Scientist: The surface this binder covers is a mostly helical face of a four-helix bundle copper-binding protein from Lewinellaceae, where acidic side chains mix with hydrophobic ones.

The target is: MPAPITPAYTEYLVRCRACLGMCRHCLEETTPEEACHESLPDVILALEVATILIELRSEEAYDKLRSCAEACAFSATNWEEYAHPFTRQCASACRMVFDYWCANADTISTIC

The starting nanobody is: QVQLQESGGGLVQAGGSLRLSCAASGNIKRIAVTGWYRQAPGKEREFVASISWLGITDYADSVKGRFTISRDNAKNTVYLQMNSLKPEDTAVYYCAVATGFNTDTEEGYAYWGQGTQVTVSS

Modelled complex:
């Protein structure tokens, strides 16, 4: 039996899944002409990879979660320039993932 | 679309230094990671160094301590400072750009430069 998911990783899963749902909704409700549309697939993939690796207890989970947090910050920053309602909701959800990483990373202050 | 223009390659004696430049143009807001790869004759292309949007750097073990990647955002240019060069560093050096952060392999890089030759003589 794999080890239980740690409390910290459980909190990441909650936030990543919420962000993923919001980003998927945004992709459904936006068109290719809208600014967020180009980057939504990239951040969705990053969120999916991070959640899967945490669930599998992969030793790569930490590195992919960091990359996911960076992808979330990248997307939120780019989306804040555009005043679309779904973009703002996605940016807020992505920022929550990034902020939690920054508050709880043991050794990572370089992206914060 | 992102266009990349590499420069700075050349011939140098072992122990010498070169600085490679990768100037980016086009849709530069979409640049998440910029990396350098190299390919020596008869070998597979290999990772050298990368720098992320937030400035996180990564290096191949073979170049750590000798090569430094950096970025000048005002010029949209990434640099590879190569010091203490060895004949083994002889290769064509490629700049590459990813629009996402899944860059474990070169398939994560969507845009590539033409390459610049670096030759290190004994």
């Amino acid at each position: 039996m794999p080890a239980p998911i740690t409390p910290a990783y459980t909190e990441y899963l909650v936030r990543c899944r919420a962000c993923l749902g919001m980003c998927r909704h945004c992709l459904e409700e936006t068109t290719p002409e809208e600014a967020c549309h180009e980057s939504l697939p990239d951040v969705i993939l990053a969120l999916e990879v991070a959640t899967i690796l945490i669930e599998l207890r992969s030793e790569e989970a930490y590195d992919k979660l960091r990359s996911c947090a960076e992808a979330c910050a990248f997307s939120a920053t780019n989306w804040e320039e555009y005043a679309h309602p779904f973009t703002r909701q996605c940016a807020s959800a992505c920022r929550m993932v990034f902020d939690y990483w920054c508050a709880n990373a043991d050794t990572i202050s370089t992206i914060c | 679309q992102v266009q990349l223009q590499e420069s700075g390659g050349g011939l140098v004696q072992a122990g010498g230094s070169l600085r490679l430049s990768c100037a980016a143009s086009g849709n530069i807001k979409r640049i998440a990671v910029t990396g350098w790869y190299r390919q020596a004759p008869g070998k597979e292309r290999e990772f050298v160094a990368s720098i992320s949007w937030l400035g996180i750097t990564d290096y191949a073990d073979s170049v750590k301590g000798r090569f430094t990647i950096s970025r000048d955002n005002a010029k949209n240019t990434v640099y590879l400072q190569m010091n203490s060069l060895k004949p083994e560093d002889t290769a064509v050096y490629y700049c590459a750009v990813a629009t996402g952060f899944n860059t474990d392999t070169e398939e994560g890089y969507a845009y590539w430069g033409q390459g610049t030759q670096v030759t290190v003589s004994s």

Numbering runs sequentially along each chain, with no antibody scheme. How does the binder sit?

Colleague: Every structure and outcome here is computed, and none is measured. In CDR1, binder R30 pairs with target E38. In CDR2, S52 and L54 hydrogen-bond to target E70, while W53 lies against target A73, F74 and T77. In CDR3, F101 also meets target F74, and D104 pairs with target K64. Replacements are always in the binder, and each step starts from the parent, the best design so far.

Scientist: Binder T99 and G100 in CDR3 both graze target D42, and T99 also brushes F74. Assume T99Q/G100M is introduced. Is binding predicted to drop?

Colleague: No, it's predicted to stay about level, so the parent stands. M100 packs against D42, Q99 skims F74, and binder W53 gains a backbone hydrogen bond to E70. But binder R30 and I56 lose their packing, so gains and losses may cancel.

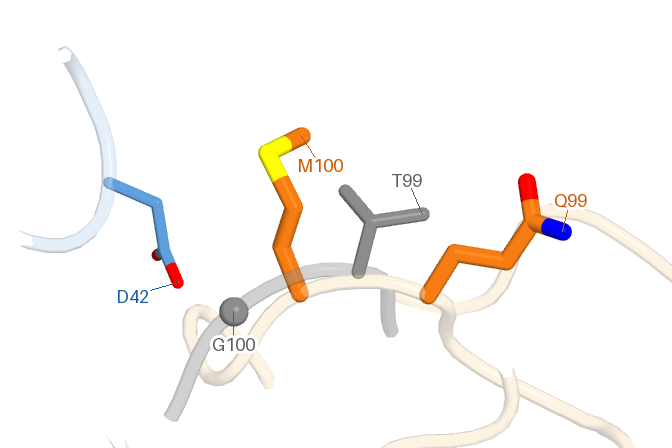
T99Q/G100M beside target D42, with old side chains gray, new ones orange and target residues blue. Throughout, dashed lines are the polar contacts of just the one model drawn; some don't hold up in repeat predictions, and the text doesn't count them.

Scientist: Binder L54 touches target E70 and I111, F101 touches E70, A71 and F74, and N102 hydrogen-bonds to K64. Should I worry about L54F/F101Y/N102R?

Colleague: Yes, predicted binding worsens sharply, and the variant is dropped. It has no reliable placement on the target. Arginine might be repelled by target K64, or the larger side chains might crowd, but these replacements can't be separated.

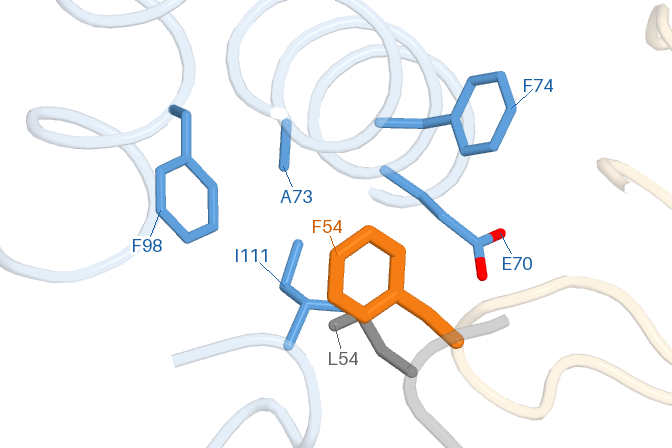
L54F with target E70, F98 and I111.

Scientist: Binder I56 in CDR2 rests on target I111, and F101 on E70, A71 and F74. Tell me whether I56V/F101W is predicted to gain or lose affinity.

Colleague: It gains predicted affinity and becomes the parent. W101 meets the same three residues, while V56 only skims target R66, E70 and I111. The broader tryptophan ring plausibly covers its patch more fully, though valine may contribute too.

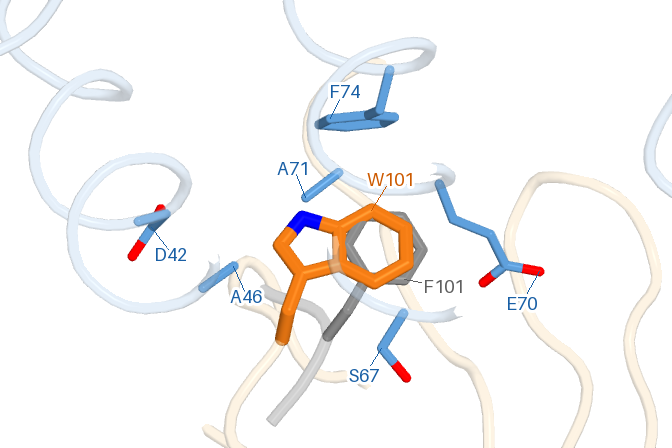
F101W among target E70, A71 and F74.

Scientist: Binder T99 and G100 still just graze target D42. Would you expect T99Y/G100V to bind less well than the parent?

Colleague: Yes, much weaker binding is predicted, with no dependable pose, so we keep the parent. Glutamine and methionine are tolerated here, so added size alone is a poor explanation. A rigid ring or a branched side chain may suit this loop badly.

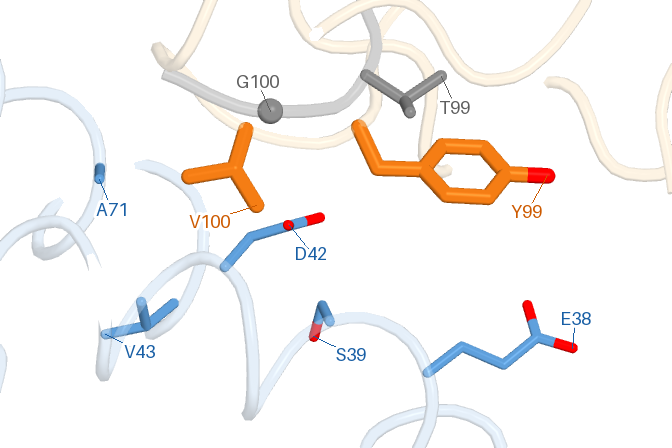
T99Y/G100V near target S39, D42 and V43.

Scientist: Binder L54 sits against target E70, F98 and I111, V56 lightly touches R66, E70 and I111, and T99 brushes D42. Is L54Y/V56Y/T99N predicted to be an improvement?

Colleague: No, a large step backward, and it's discarded. The complex has no trustworthy arrangement. This again puts a ring at binder position 54, where space may be limited, but either accompanying replacement could be responsible.

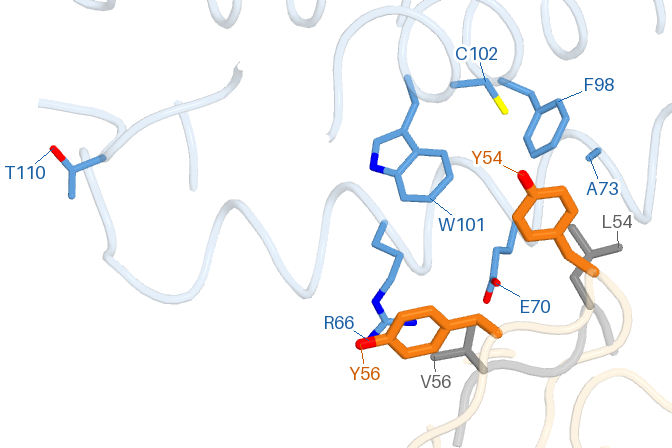
L54Y/V56Y near target R66, E70 and F98.

Scientist: In CDR1, binder K29 makes a backbone hydrogen bond to target N78 and a salt bridge to E81, and R30 pairs with E38. W101 covers target E70, A71 and F74. If K29I/R30G/W101F goes in, does predicted binding fall?

Colleague: Yes, steeply, leaving the parent in place. No convincing pose emerges. The starting design docks with phenylalanine at 101, so I suspect the removal of two positive charges facing acidic residues, though that isn't isolated.

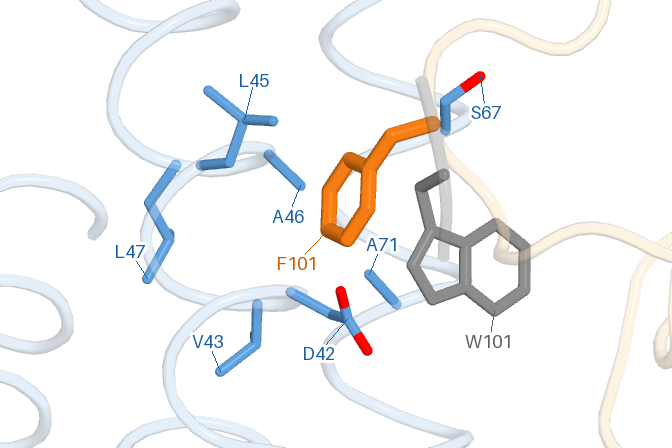
W101F, overlaid on the earlier design's pose, near target A46, S67 and A71.

Scientist: Binder K29 and R30 still pair with target E81 and E38. Is K29R/R30N cause for concern?

Colleague: Yes, binding is predicted to worsen, so it isn't kept. R29 retains the E81 salt bridge but loses the hydrogen bond to N78. N30 merely brushes target F74, probably because a short, neutral side chain can't replace arginine's reach and charge.

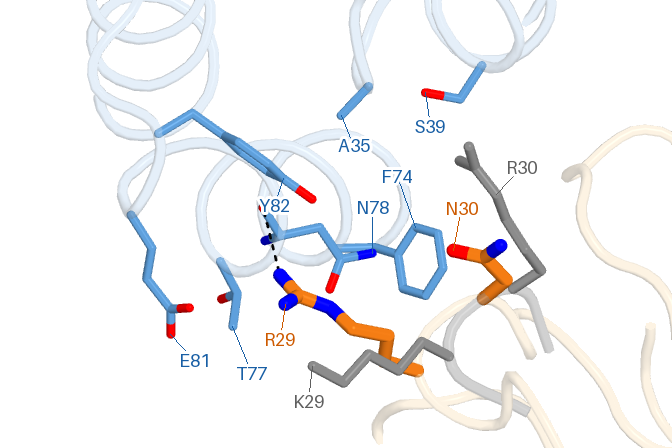
K29R/R30N near target F74, N78 and E81.

Scientist: Binder S52 hydrogen-bonds to target E70. Does S52R gain or lose predicted affinity?

Colleague: It loses predicted affinity and is set aside. Locally it looks attractive: R52 packs and forms a salt bridge with E70, and hydrogen-bonds to target S67. Yet binder K29 loses its bridge to E81, and N102 its packing on target L45. Fitting the long side chain probably disturbs the rest of the interface.

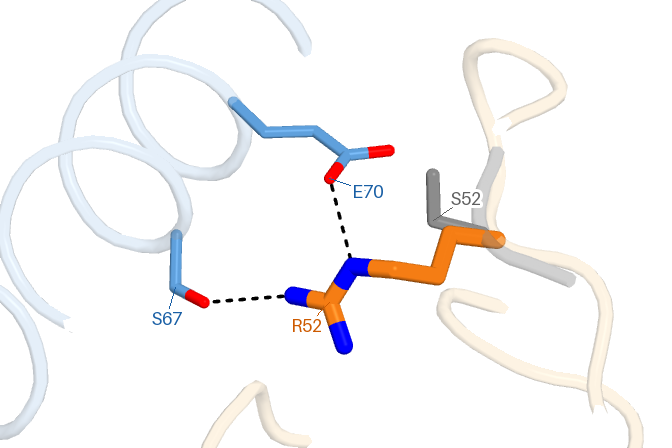
S52R beside target S67 and E70.

Scientist: Binder R30 both packs and pairs with target E38. Is R30N alone expected to bind less well than the parent?

Colleague: Yes, weaker binding is predicted, and R30 stays. N30 leaves E38 and only skims target F74 and N78. This replacement is harmful by itself, which points to the lost salt bridge and packing.

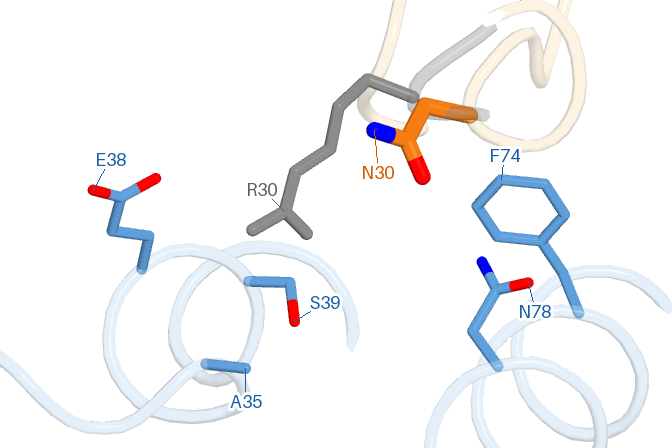
R30N with target E38, F74 and N78.

Scientist: Binder A32 in CDR1 grazes target F74, while W101 lies on E70, A71 and F74. Does A32M/W101G improve on the parent?

Colleague: No, it's a predicted setback and goes no further. M32 takes over tryptophan's three partners, G101 just brushes target S67, and the binder shifts. New contacts form with target E38, D42 and K64, but binder K29 and R30 lose their salt bridges and S52 its hydrogen bond. Filling the patch from another loop seems to pull those partners out of alignment.

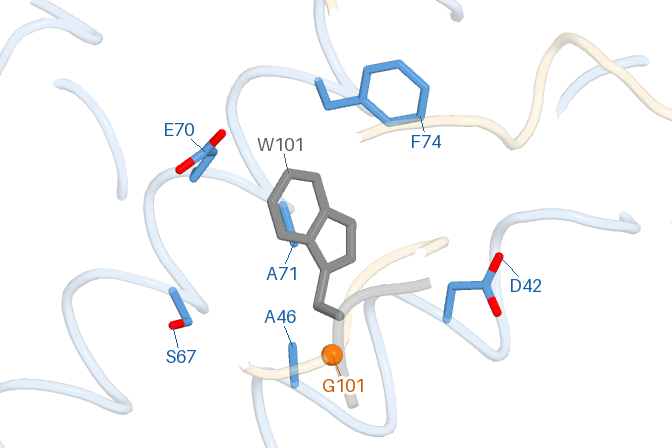
W101G with target S67, E70, A71 and F74.

Scientist: Binder V56 makes only light contact with target R66, E70 and I111. Suppose V56R is introduced. Is binding predicted to drop?

Colleague: No, it's predicted to rise, and this becomes the parent. R56 packs against R66 and I111, despite approaching R66's like charge. Arginine's long hydrocarbon stem may add enough contact to outweigh the repulsion.

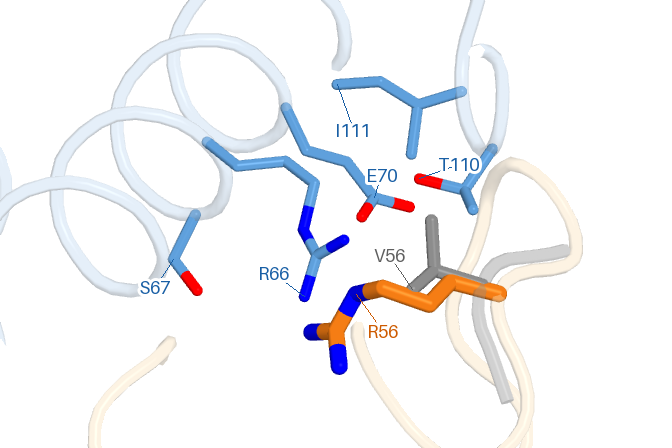
V56R near target R66, E70 and I111.

Scientist: Binder W53 covers target A73, F74 and T77, with a backbone hydrogen bond to E70. W101 covers E70, A71 and F74. Might W53L/W101L wreck predicted binding?

Colleague: Yes, the prediction is far worse, with no credible docking, so both tryptophans remain. Leucine is hydrophobic too, but probably can't supply their broad, flat surfaces around target F74. Each ring's share is unknown.

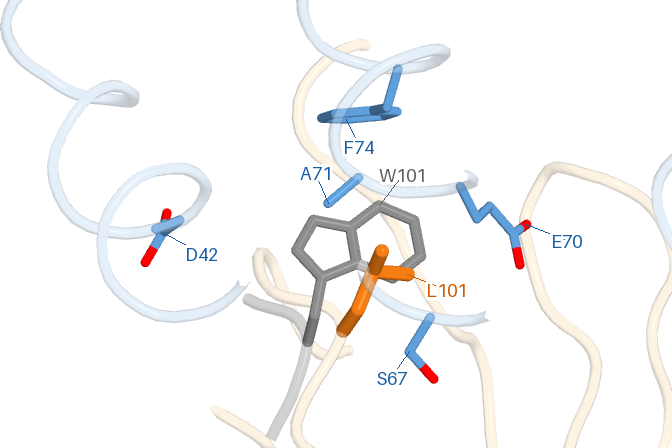
W101L, overlaid on the earlier design's pose, near target E70, A71 and F74.

Scientist: Binder S52 hydrogen-bonds to target E70, and N102 now barely reaches L45. Which way does computed affinity go with S52A/N102W?

Colleague: Predicted affinity falls a long way, and the parent holds. W102 packs on target L45, V49 and K64, but A52 can't make serine's side-chain hydrogen bond, and binder W53 and L54 lose their backbone bonds to E70. The missing hydroxyl may undo that network, or the large ring may displace the binder.

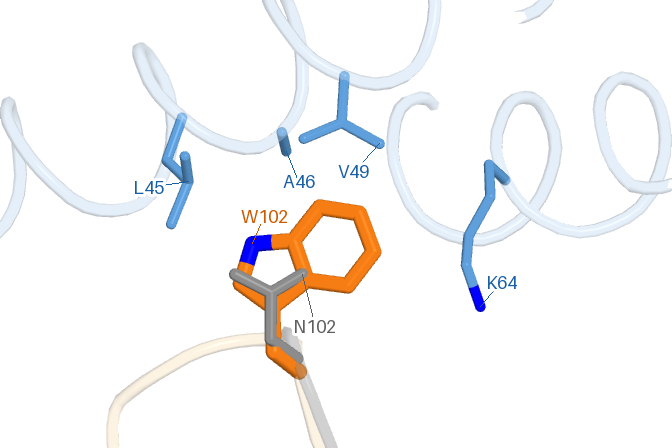
N102W with target L45, V49 and K64.

Scientist: In this parent, binder R30 forms salt bridges to both target E38 and D42. Would you expect R30F to bind less well?

Colleague: Yes, weaker binding is predicted, so it's dropped. F30 only brushes target F74 and N78. Like asparagine, it loses the acidic partners, suggesting that bulk can't substitute for positive charge here.

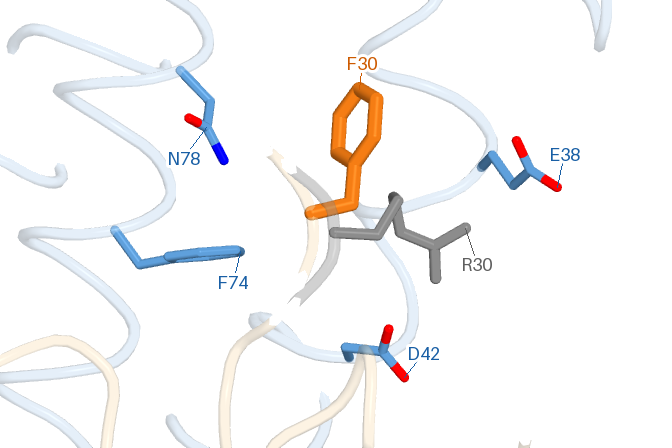
R30F with target E38, D42, F74 and N78.

Scientist: Binder K29 now contributes a backbone hydrogen bond to target N78. Is K29R alone predicted to be an improvement?

Colleague: No, roughly equal, and lysine stays. R29 only skims target F74 and N78. The preserved charge may be enough, which fits R30N being the costly half of the earlier pair.

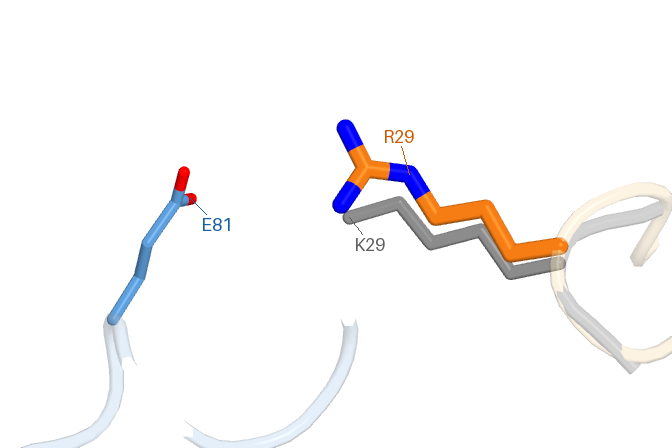
K29R near target E81.

Scientist: Binder T34 in CDR1 has no steady target contact, R56 packs on target R66 and I111, and N102 grazes L45. With T34M/R56V/N102F, does predicted binding drop?

Colleague: No, it rises, giving a new parent. F102 packs against target L45, A46, V49 and K64, V56 rests on R66, and binder K29 gains packing on N78. M34 still lacks steady contact. A ring covering that largely hydrophobic patch is the likeliest reason, though it isn't isolated. Tryptophan reaches the same patch, so its poor result may reflect its extra size or the accompanying S52A.

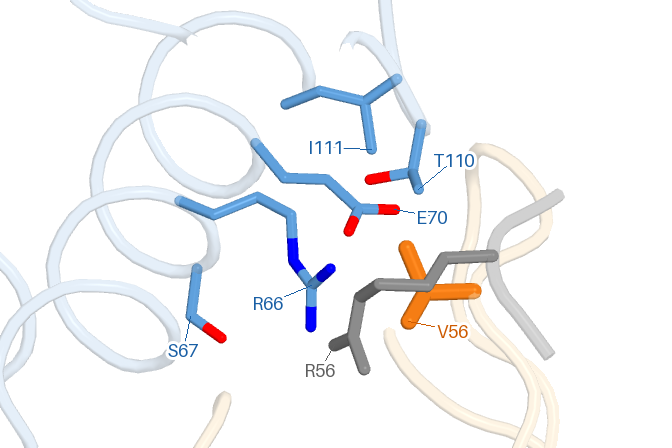
R56V near target R66, E70 and I111.

Scientist: Binder W101 lies on target E70, A71 and F74, and F102 on L45, A46, V49 and K64. Should W101F/F102R worry me?

Colleague: Yes, binding is predicted to be much worse, and the parent is retained. F101 keeps the same partners. R102 touches L45 and forms a salt bridge with target D42, but abandons A46, V49 and K64. Binder R30 loses its own D42 bridge, K29 its N78 packing and W53 its E70 hydrogen bond. The two arginines may compete for D42, and the smaller ring at 101 may add to the loss.

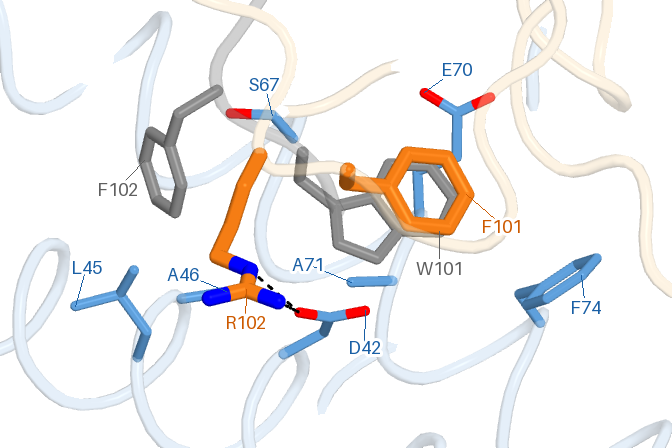
W101F/F102R with target D42, L45, A46 and F74.

Scientist: Which design comes out best overall?

Colleague: The one carrying T34M/I56V/F101W/N102F. It's predicted to bind far better than the start, with a confidently modelled interface.

Its sequence is: QVQLQESGGGLVQAGGSLRLSCAASGNIKRIAVMGWYRQAPGKEREFVASISWLGVTDYADSVKGRFTISRDNAKNTVYLQMNSLKPEDTAVYYCAVATGWFTDTEEGYAYWGQGTQVTVSS

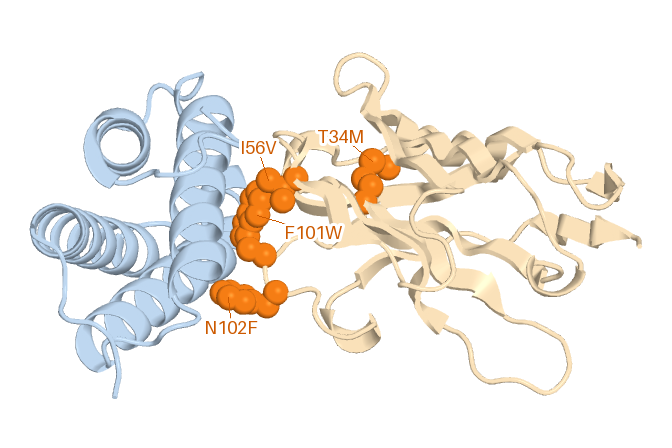
The whole final complex, with the target pale blue, the binder pale orange and side chains that differ from the start as orange spheres.

Scientist: So what does this target want from a binder?

Colleague: The predictions favor broad aromatic side chains at binder positions 53 and 101, around target F74, and phenylalanine at 102 over target L45, A46 and V49. They favor a small hydrogen-bonding serine at 52, which holds target E70 together with the backbone of 53 and 54. Leucine at 54 also covers target F98 and I111. Charges are best matched: binder R30 with target E38 and D42, lysine or arginine at 29 near E81, and binder D104 with target K64. Position 56 accommodates valine or arginine, and M34's contribution is unresolved.

Avoid removing the charge at 30, putting arginine at 52, or shrinking the tryptophans. Rings at 54, arginine at 102 and T99Y/G100V also fare badly, though only tested in combinations. Above all, the predictions disfavor a new contact that comes at the expense of the network around target E70 or the CDR1 salt bridges.